Shaping a nanobody against an Aha1-like domain

The target is a Paenibacillaceae protein containing an Activator of Hsp90 ATPase homologue 1/2-like C-terminal domain. The site combines a helical patch and neighbouring strand near its N-terminus with a helix and loop near its C-terminus.

Target sequence: MSDVGIKREIFIEAKPSTIFSYFTDAAKLCLWLGQQAKLEPAESGRIEIDMNGHDIVLGTFKTIDPYERIVFTWGWKGSDVHPPGSSIVDIALKPDAGGTWLHLQHSSVPESERECHEDGWNRNLPQLRDVLTNDGTIGQGA

Starting nanobody: DVQLQASGGGSVQAGGSLRLSCVASQNTSDFFAAGWYRQVPGSQRERVALIGRGAAIYAGSVEGRFTISRDNAKNSIYLQMNNLKPEDSAVYYCRAYRGGSYWGQGTQVTVSS

Folding the sequences together gives this model.
């Protein structure tokens, strides 16, 4: 049932400190999520992410535990259904051999918006992994 | 399925400028990010610059001298390289990200003192 929220996990071949900076630095965040952001990465600090020129995420940081955990609220500017601050994104970073497991939980998402947020995370989390993976492979076709 | 064609390399004296171009076979508006990497023989490829949909980051060694940009109307990604140093000599590769990543062929940059 939807009351447990959206849960995802992904392995990223990067250190927790590197991944953490892609959630707390606006320029780095926008390499994988949205196009412009204003971030105040401290407890109660503001979050504003312009996703595409129309859809703007507004929220606040709740927990900033370097390089282990980031919790922030989420919601859409001008939305009655999913207003600013009404849902919660909880990121945990767990080091493991060769990289880091990222665990994401997005709770209190309205049921009517669950599928689109699941689709968003299914798209955006691999983008984060891809920009952080330094494989050196030449992209010429075989 | 995305093909990238890099160009604009060449030889230049230290202090000079070059502009690298990378033309994509598909709409660059579909890429969530794109970048330039460089490699000298015997070393791993290093990221020089990466641009998302609106923001860019740079390696510390090139910050203030290089500028990455994208022009989606021309399906192109650019690297403007100013105040070039011999240490910037390398093969430069563009990279684009859309459900994985794609690399262009390298273009040689040679900076002589």
């Amino acid at each position: 049932m939807s009351d447990v929220g959206i849960k995802r996990e992904i392995f990223i071949e990067a250190k927790p400190s590197t991944i953490f900076s892609y959630f707390t630095d606006a320029a780095k965040l926008c390499l994988w999520l949205g196009q412009q952001a204003k971030l105040e990465p401290a407890e109660s600090g503001r979050i504003e992410i312009d996703m595409n020129g129309h859809d703007i995420v507004l929220g606040t940081f709740k927990t900033i535990d370097p390089y282990e955990r980031i919790v922030f609220t989420w919601g859409w500017k001008g939305s009655d259904v999913h207003p600013p601050g009404s849902s919660i994104v909880d990121i945990a970073l767990k080091p493991d051999a060769g990289g880091t497991w990222l665990h994401l939980q997005h709770s209190s998402v309205p049921e009517s918006e669950r599928e689109c947020h699941e689709d968003g995370w299914n798209r955006n989390l691999p983008q984060l992994r891809d920009v952080l993976t330094n494989d050196g492979t030449i992209g010429q076709g075989a | 399925d995305v093909q990238l064609q890099a160009s604009g390399g060449g030889s230049v004296q230290a202090g000079g400028s070059l502009r690298l171009s990378c033309v994509a076979s598909q709409n660059t508006s579909d890429f969530f990010a794109a970048g330039w990497y460089r490699q000298v023989p015997g070393s791993q490829r290093e990221r020089v610059a990466l641009i998302g949909r609106g923001a860019a980051i740079y390696a510390g060694s090139v910050e203030g001298r290089f500028t990455i940009s994208r022009d989606n109307a021309k399906n192109s990604i650019y690297l403007q390289m100013n105040n070039l140093k011999p240490e910037d000599s390398a093969v430069y590769y563009c990279r684009a990200y859309r459900g994985g990543s794609y690399w262009g062929q390298g273009t040689q940059v040679t900076v002589s003192s």

Every structure here, and every gain, loss or tie, is a computational estimate rather than a measurement. Residues are numbered sequentially along each chain, not by an antibody scheme. All substitutions are in the binder, and each design is made from and compared with the template, the best design so far.

1. This design combines F32→P, A55→F, G100→L and Y102→R. In the template, F32 (CDR1) rests against the target's Q127 and V131, and A55 (CDR2) against its A27. In CDR3, the G100 backbone hydrogen-bonds to target D130, while Y102 makes no lasting contact. Is the variant a weaker or stronger predicted partner? Result: much weaker, it appears. The model cannot place it reliably, and no single substitution can be blamed.

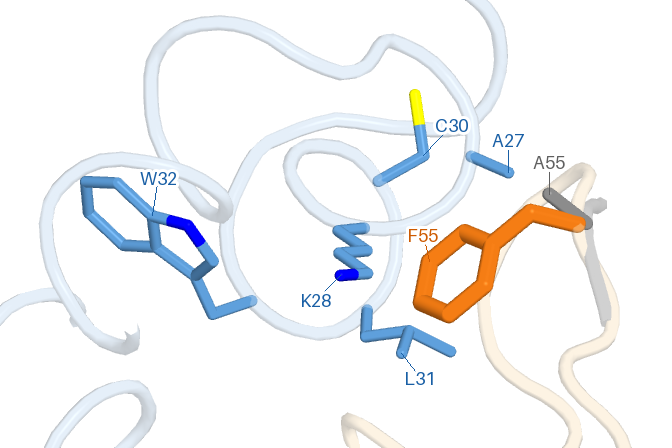
A55→F overlaid on the template's pose near target A27, C30 and L31, with the old side chain gray, the new one orange and target residues blue. Here and below, any dashes link polar atoms that lie close in one sampled model; the discussion ignores those that don't recur across predictions.

2. G100→R and Y102→F alter the glycine bonded to target D130 and the non-contacting tyrosine. Might this design be expected to bind more poorly? Result: yes, poorer binding is expected. The backbone hydrogen bond disappears, and R100 only grazes D130 despite their opposite charges. F102 still makes no lasting contact, so position 100 is the likelier cause.

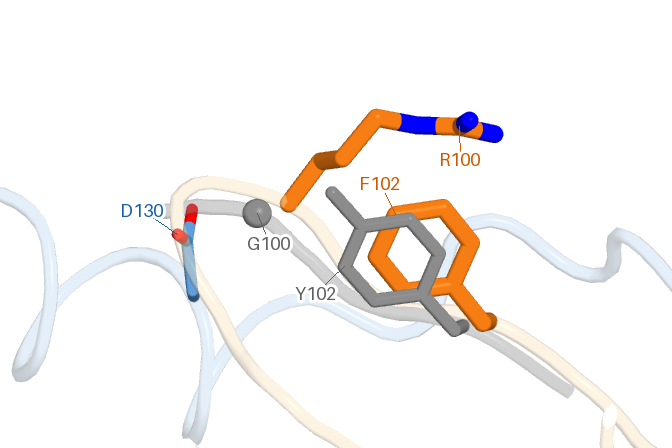
G100→R and Y102→F with target D130.

3. F32→Y adds a hydroxyl to the ring lying against target Q127 and V131. True or false: the variant is predicted to bind less tightly than the template. Result: true, it is modelled as binding less tightly. Y32 keeps Q127 and hydrogen-bonds to D130, but leaves V131. In this setting, the polar bond may not repay the lost nonpolar contact.

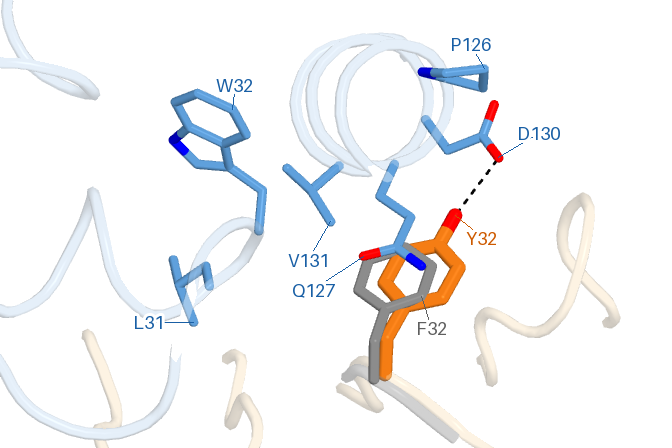
F32→Y near target Q127, D130 and V131.

4. G54→S changes a CDR2 residue that brushes target Q35, and Y97→F changes a CDR3 ring lying on target D130 and V131. Does the pair strengthen, weaken or preserve predicted binding? Result: strengthens, by this estimate, and it becomes the template. S54 hydrogen-bonds to the Q35 backbone, and F97 keeps the tyrosine's contacts. Binder R95 gains a hydrogen bond to the target's T133 backbone, while binder L50 loses touch with V131. Either substitution could be responsible.

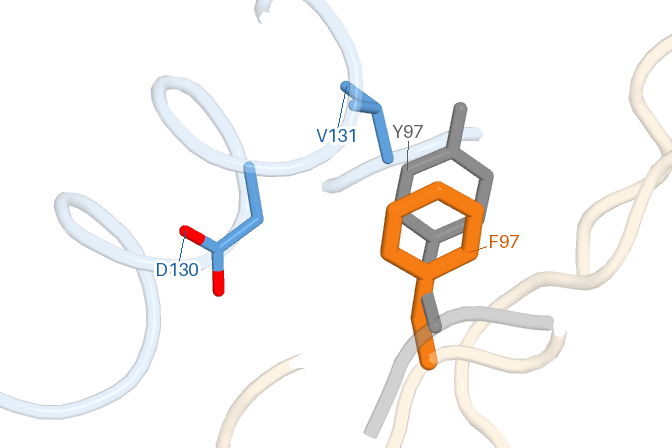
Y97→F beside target D130 and V131.

5. S54→K replaces the serine bonded to the backbone of target Q35. Pick the word for its predicted binding: stronger or weaker? Result: stronger, and K54 is carried forward. The hydrogen bond goes, but lysine lies along both Q35 and Q36, and framework R45 picks up target G136. A long, flexible chain probably suits these glutamines because it can cover them while keeping its charge in water.

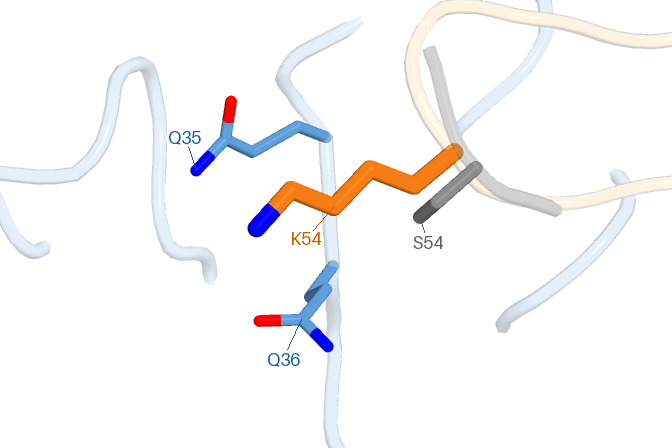
S54→K beside target Q35 and Q36.

6. K54→Y puts a ring where lysine meets target Q35 and Q36. Does that make a weaker or stronger partner in the model? Result: far weaker, it appears. Y54 touches the same glutamines, although binder R45 loses G136. The local contacts do not explain so large a drop; lysine's flexibility or charge may matter.

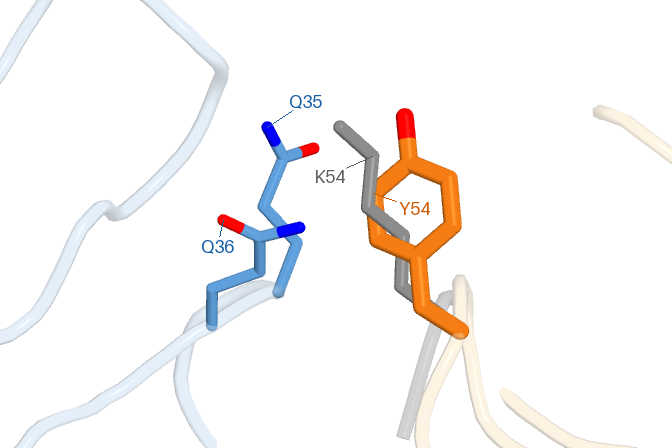
K54→Y beside target Q35 and Q36.

7. I57→F changes a CDR2 residue nestled against target A27 and L31. Should we expect poorer binding? Result: yes, much poorer binding is expected. No dependable binding arrangement emerges. Both side chains are hydrophobic, so the ring is probably too large or the wrong shape for this spot on the helix.

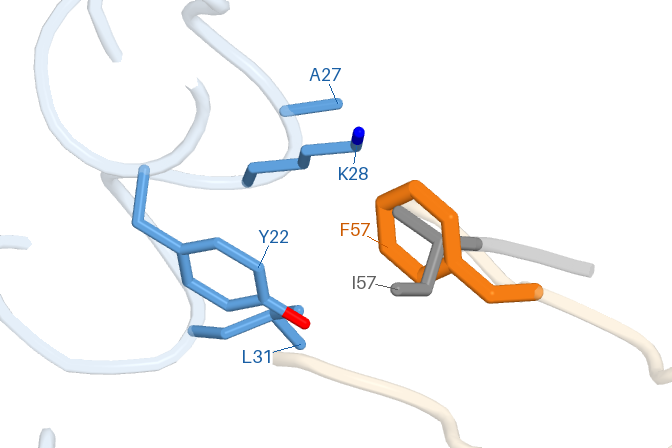
I57→F near target Y22, A27, K28 and L31.

8. L50→F changes another CDR2 residue in contact with target L31. True or false: predicted binding is less tight than the template's. Result: true, and by a wide margin. F50 still touches L31, so the contacts give no clear explanation. A rigid ring may simply fit against L31 less well than leucine does.

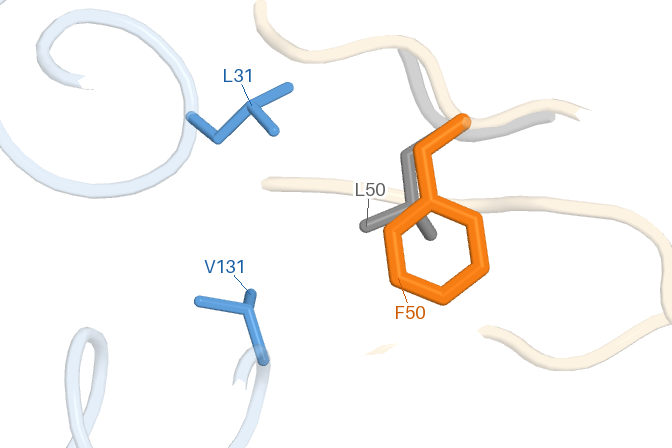
L50→F near target L31 and V131.

9. This design combines A33→W, G52→I, K54→S and R95→N. Binder A33 skims target L31 and V131, G52 skims C30 and L31, K54 lies along Q35 and Q36, and R95 bonds to the T133 backbone. What is your best estimate: is binding strengthened, weakened or preserved? Result: greatly weakened, by this estimate. The complex is too uncertain to yield contacts. Crowding around L31 is plausible, but the design also gives up K54 and R95.

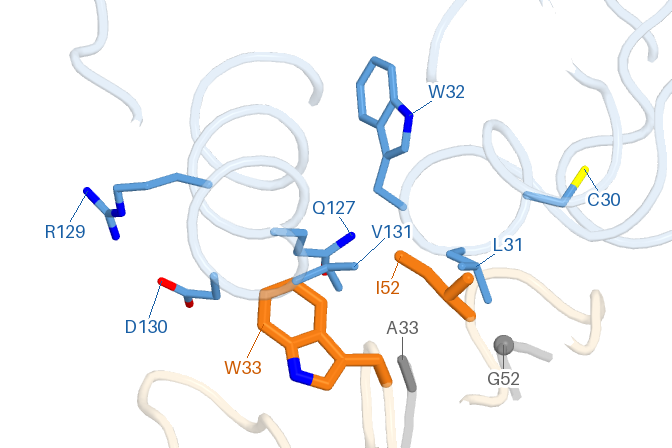
A33→W and G52→I overlaid on the template's pose near target C30, L31 and V131.

10. Here F32→Y, L50→F, K54→N and R95→Y come together. The old residues touch target Q127 and V131, L31, Q35 and Q36, and the T133 backbone, respectively. Which word fits the computed binding: stronger or weaker? Result: weaker, by far. The model finds no trustworthy placement. L50→F was very costly alone and might suffice, though the others may contribute.

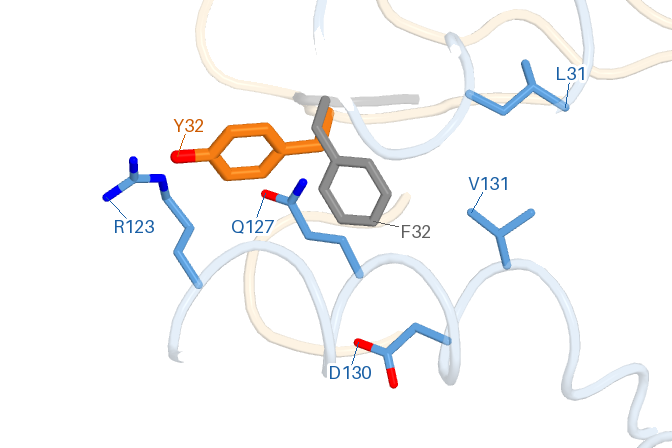
F32→Y overlaid on the template's pose near target L31, Q127, D130 and V131.

11. A55→L lengthens the side chain resting on target A27. Is this design a weaker or stronger predicted partner? Result: stronger, it appears, and it becomes the template. L55 reaches C30 as well as A27, and binder I57 adds target K28, although R45 loses G136. The larger aliphatic group probably covers more of this helix's nonpolar surface.

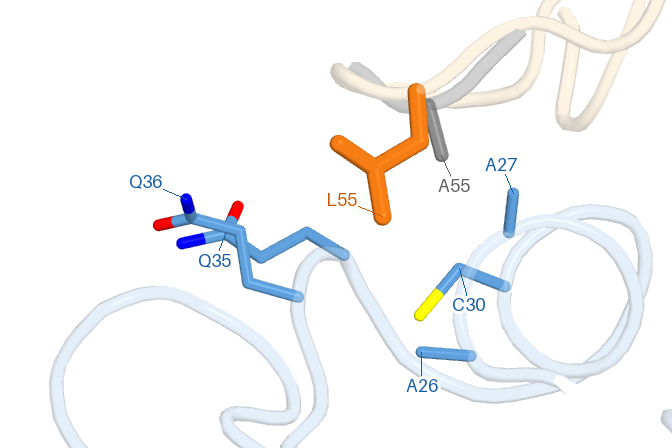
A55→L near target A27 and C30.

12. G100→L gives a side chain to the glycine whose backbone bonds to target D130. Might binding be expected to suffer? Result: yes, far poorer binding is expected. L100 has no lasting contact with the target. Together with design 2, this suggests that CDR3 needs glycine's small size or backbone freedom here.

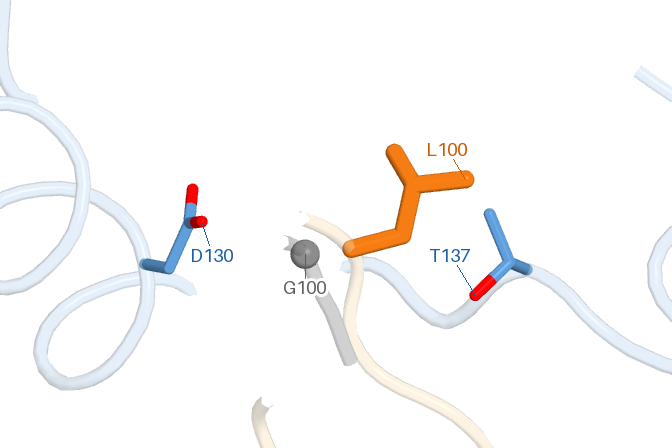
G100→L near target D130 and T137.

13. F32→Y is paired with I57→V. In this template, F32 touches target Q127, and I57 touches A27, K28 and L31. True or false: the pair is predicted to bind less tightly. Result: false; computed binding is roughly equal, and the template stays. Both new residues keep those contacts, though G100 loses its bond to D130. Unlike in design 3, position 32 has no V131 contact to give up, which may be why tyrosine is tolerated.

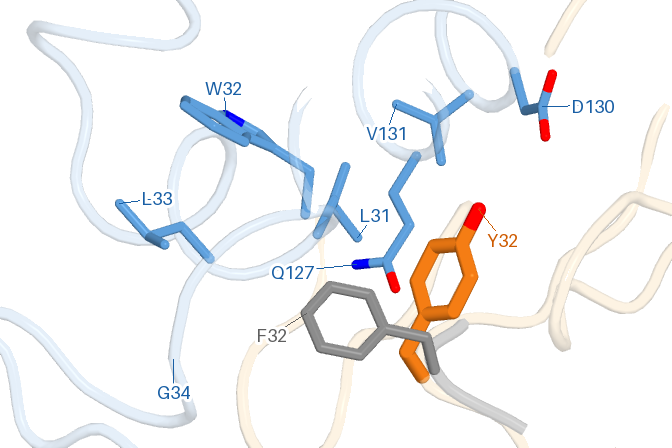
F32→Y near target L31, Q127, D130 and V131.

14. I57→V alone trims a carbon from the side chain against target A27, K28 and L31. Would you estimate that it strengthens, weakens or preserves binding? Result: preserves it, by this estimate, so I57 stays. Valine touches the same residues, suggesting that a compact branched side chain is enough. The tie also implies that F32→Y was about neutral in design 13.

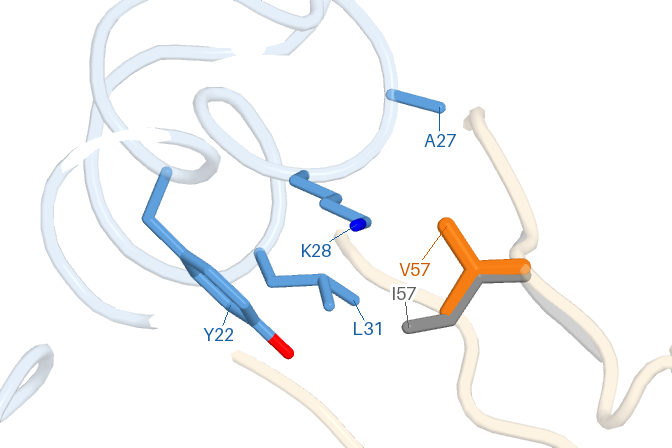
I57→V near target A27, K28 and L31.

15. This design combines G52→N, F97→L, G100→R and S101→G. Binder G52 lightly touches target C30 and L31, F97 lies on D130 and V131, G100 bonds to D130, and S101 has no lasting contact. Choose the word for its predicted binding: stronger or weaker? Result: much weaker. Its position on the target is unresolved. Replacing G100 is a suspect, but the substitutions cannot be separated.

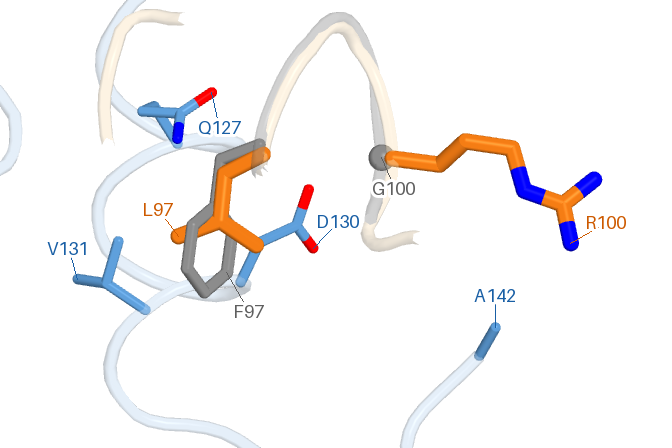
F97→L and G100→R overlaid on the template's pose near target Q127, D130 and V131.

16. F32→Y, L55→V, G99→D and S101→R are made together. Binder F32 touches target Q127, and L55 touches A27 and C30; G99 and S101 make no lasting contact. Is the variant a weaker or stronger partner in the model? Result: stronger, it appears, and all four substitutions are kept. Y32 now meets target L31, W32 and Q127, and hydrogen-bonds to the Q127 backbone. V55 retains only A27, and D99 makes no steady contact. R101 lies against D130 and T133 and forms salt bridges with D130 and D135, despite the like charge of target R129 nearby. Framework Q39 bonds to the target's T137 backbone, W103 bonds to D135 and R45 regains G136, while G100 loses its bond to D130. Charge pairing by R101 is an appealing explanation, but no variant isolates it.

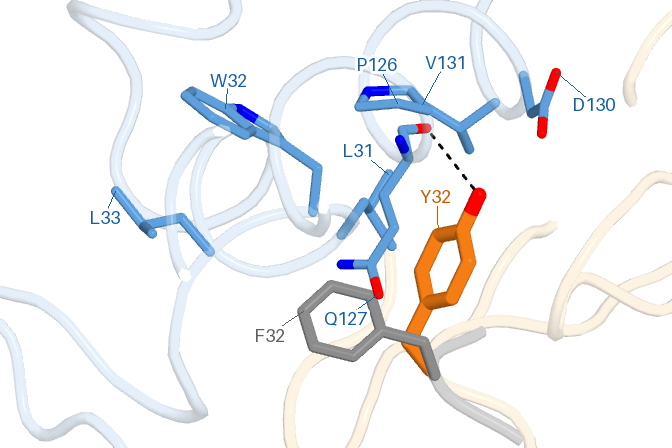
F32→Y near target L31, W32 and Q127.

Design 16 is the best overall, with a confidently modelled interface and far better predicted binding than the start. It carries F32→Y, G54→K, A55→V, Y97→F, G99→D and S101→R.

Final nanobody: DVQLQASGGGSVQAGGSLRLSCVASQNTSDFYAAGWYRQVPGSQRERVALIGRKVAIYAGSVEGRFTISRDNAKNSIYLQMNNLKPEDSAVYYCRAFRDGRYWGQGTQVTVSS

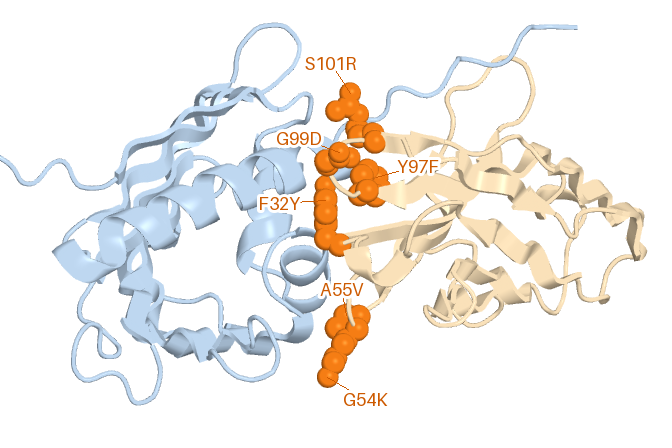
The final complex, with the target pale blue, the binder pale orange and side chains that differ from the start as orange spheres.

What does this target want from a binder? Against its A27–L31 helix, the predictions favor aliphatic side chains: leucine at binder position 50, isoleucine or valine at 57, and leucine at 55, or valine in the final combination. Along target Q35 and Q36, they favor flexible lysine at 54, beside binder R53.

At the target's C-terminal helix and loop, the favored design has aromatic rings at 32 and 97, with the value of tyrosine at 32 depending on its surroundings. Binder R95 and R101 pair with the acidic patch formed by target D130 and D135. Framework Q39, G42, R45 and W103 hold the loop, and R47 bonds to target Y22, though none of these framework positions was varied.

The predictions argue against aromatic rings at 50, 54 and 57, and against replacing G100, even though its hydrogen bond appears dispensable. Enlarging A33 or G52, or replacing R95, also looks risky, but that evidence comes only from combined substitutions.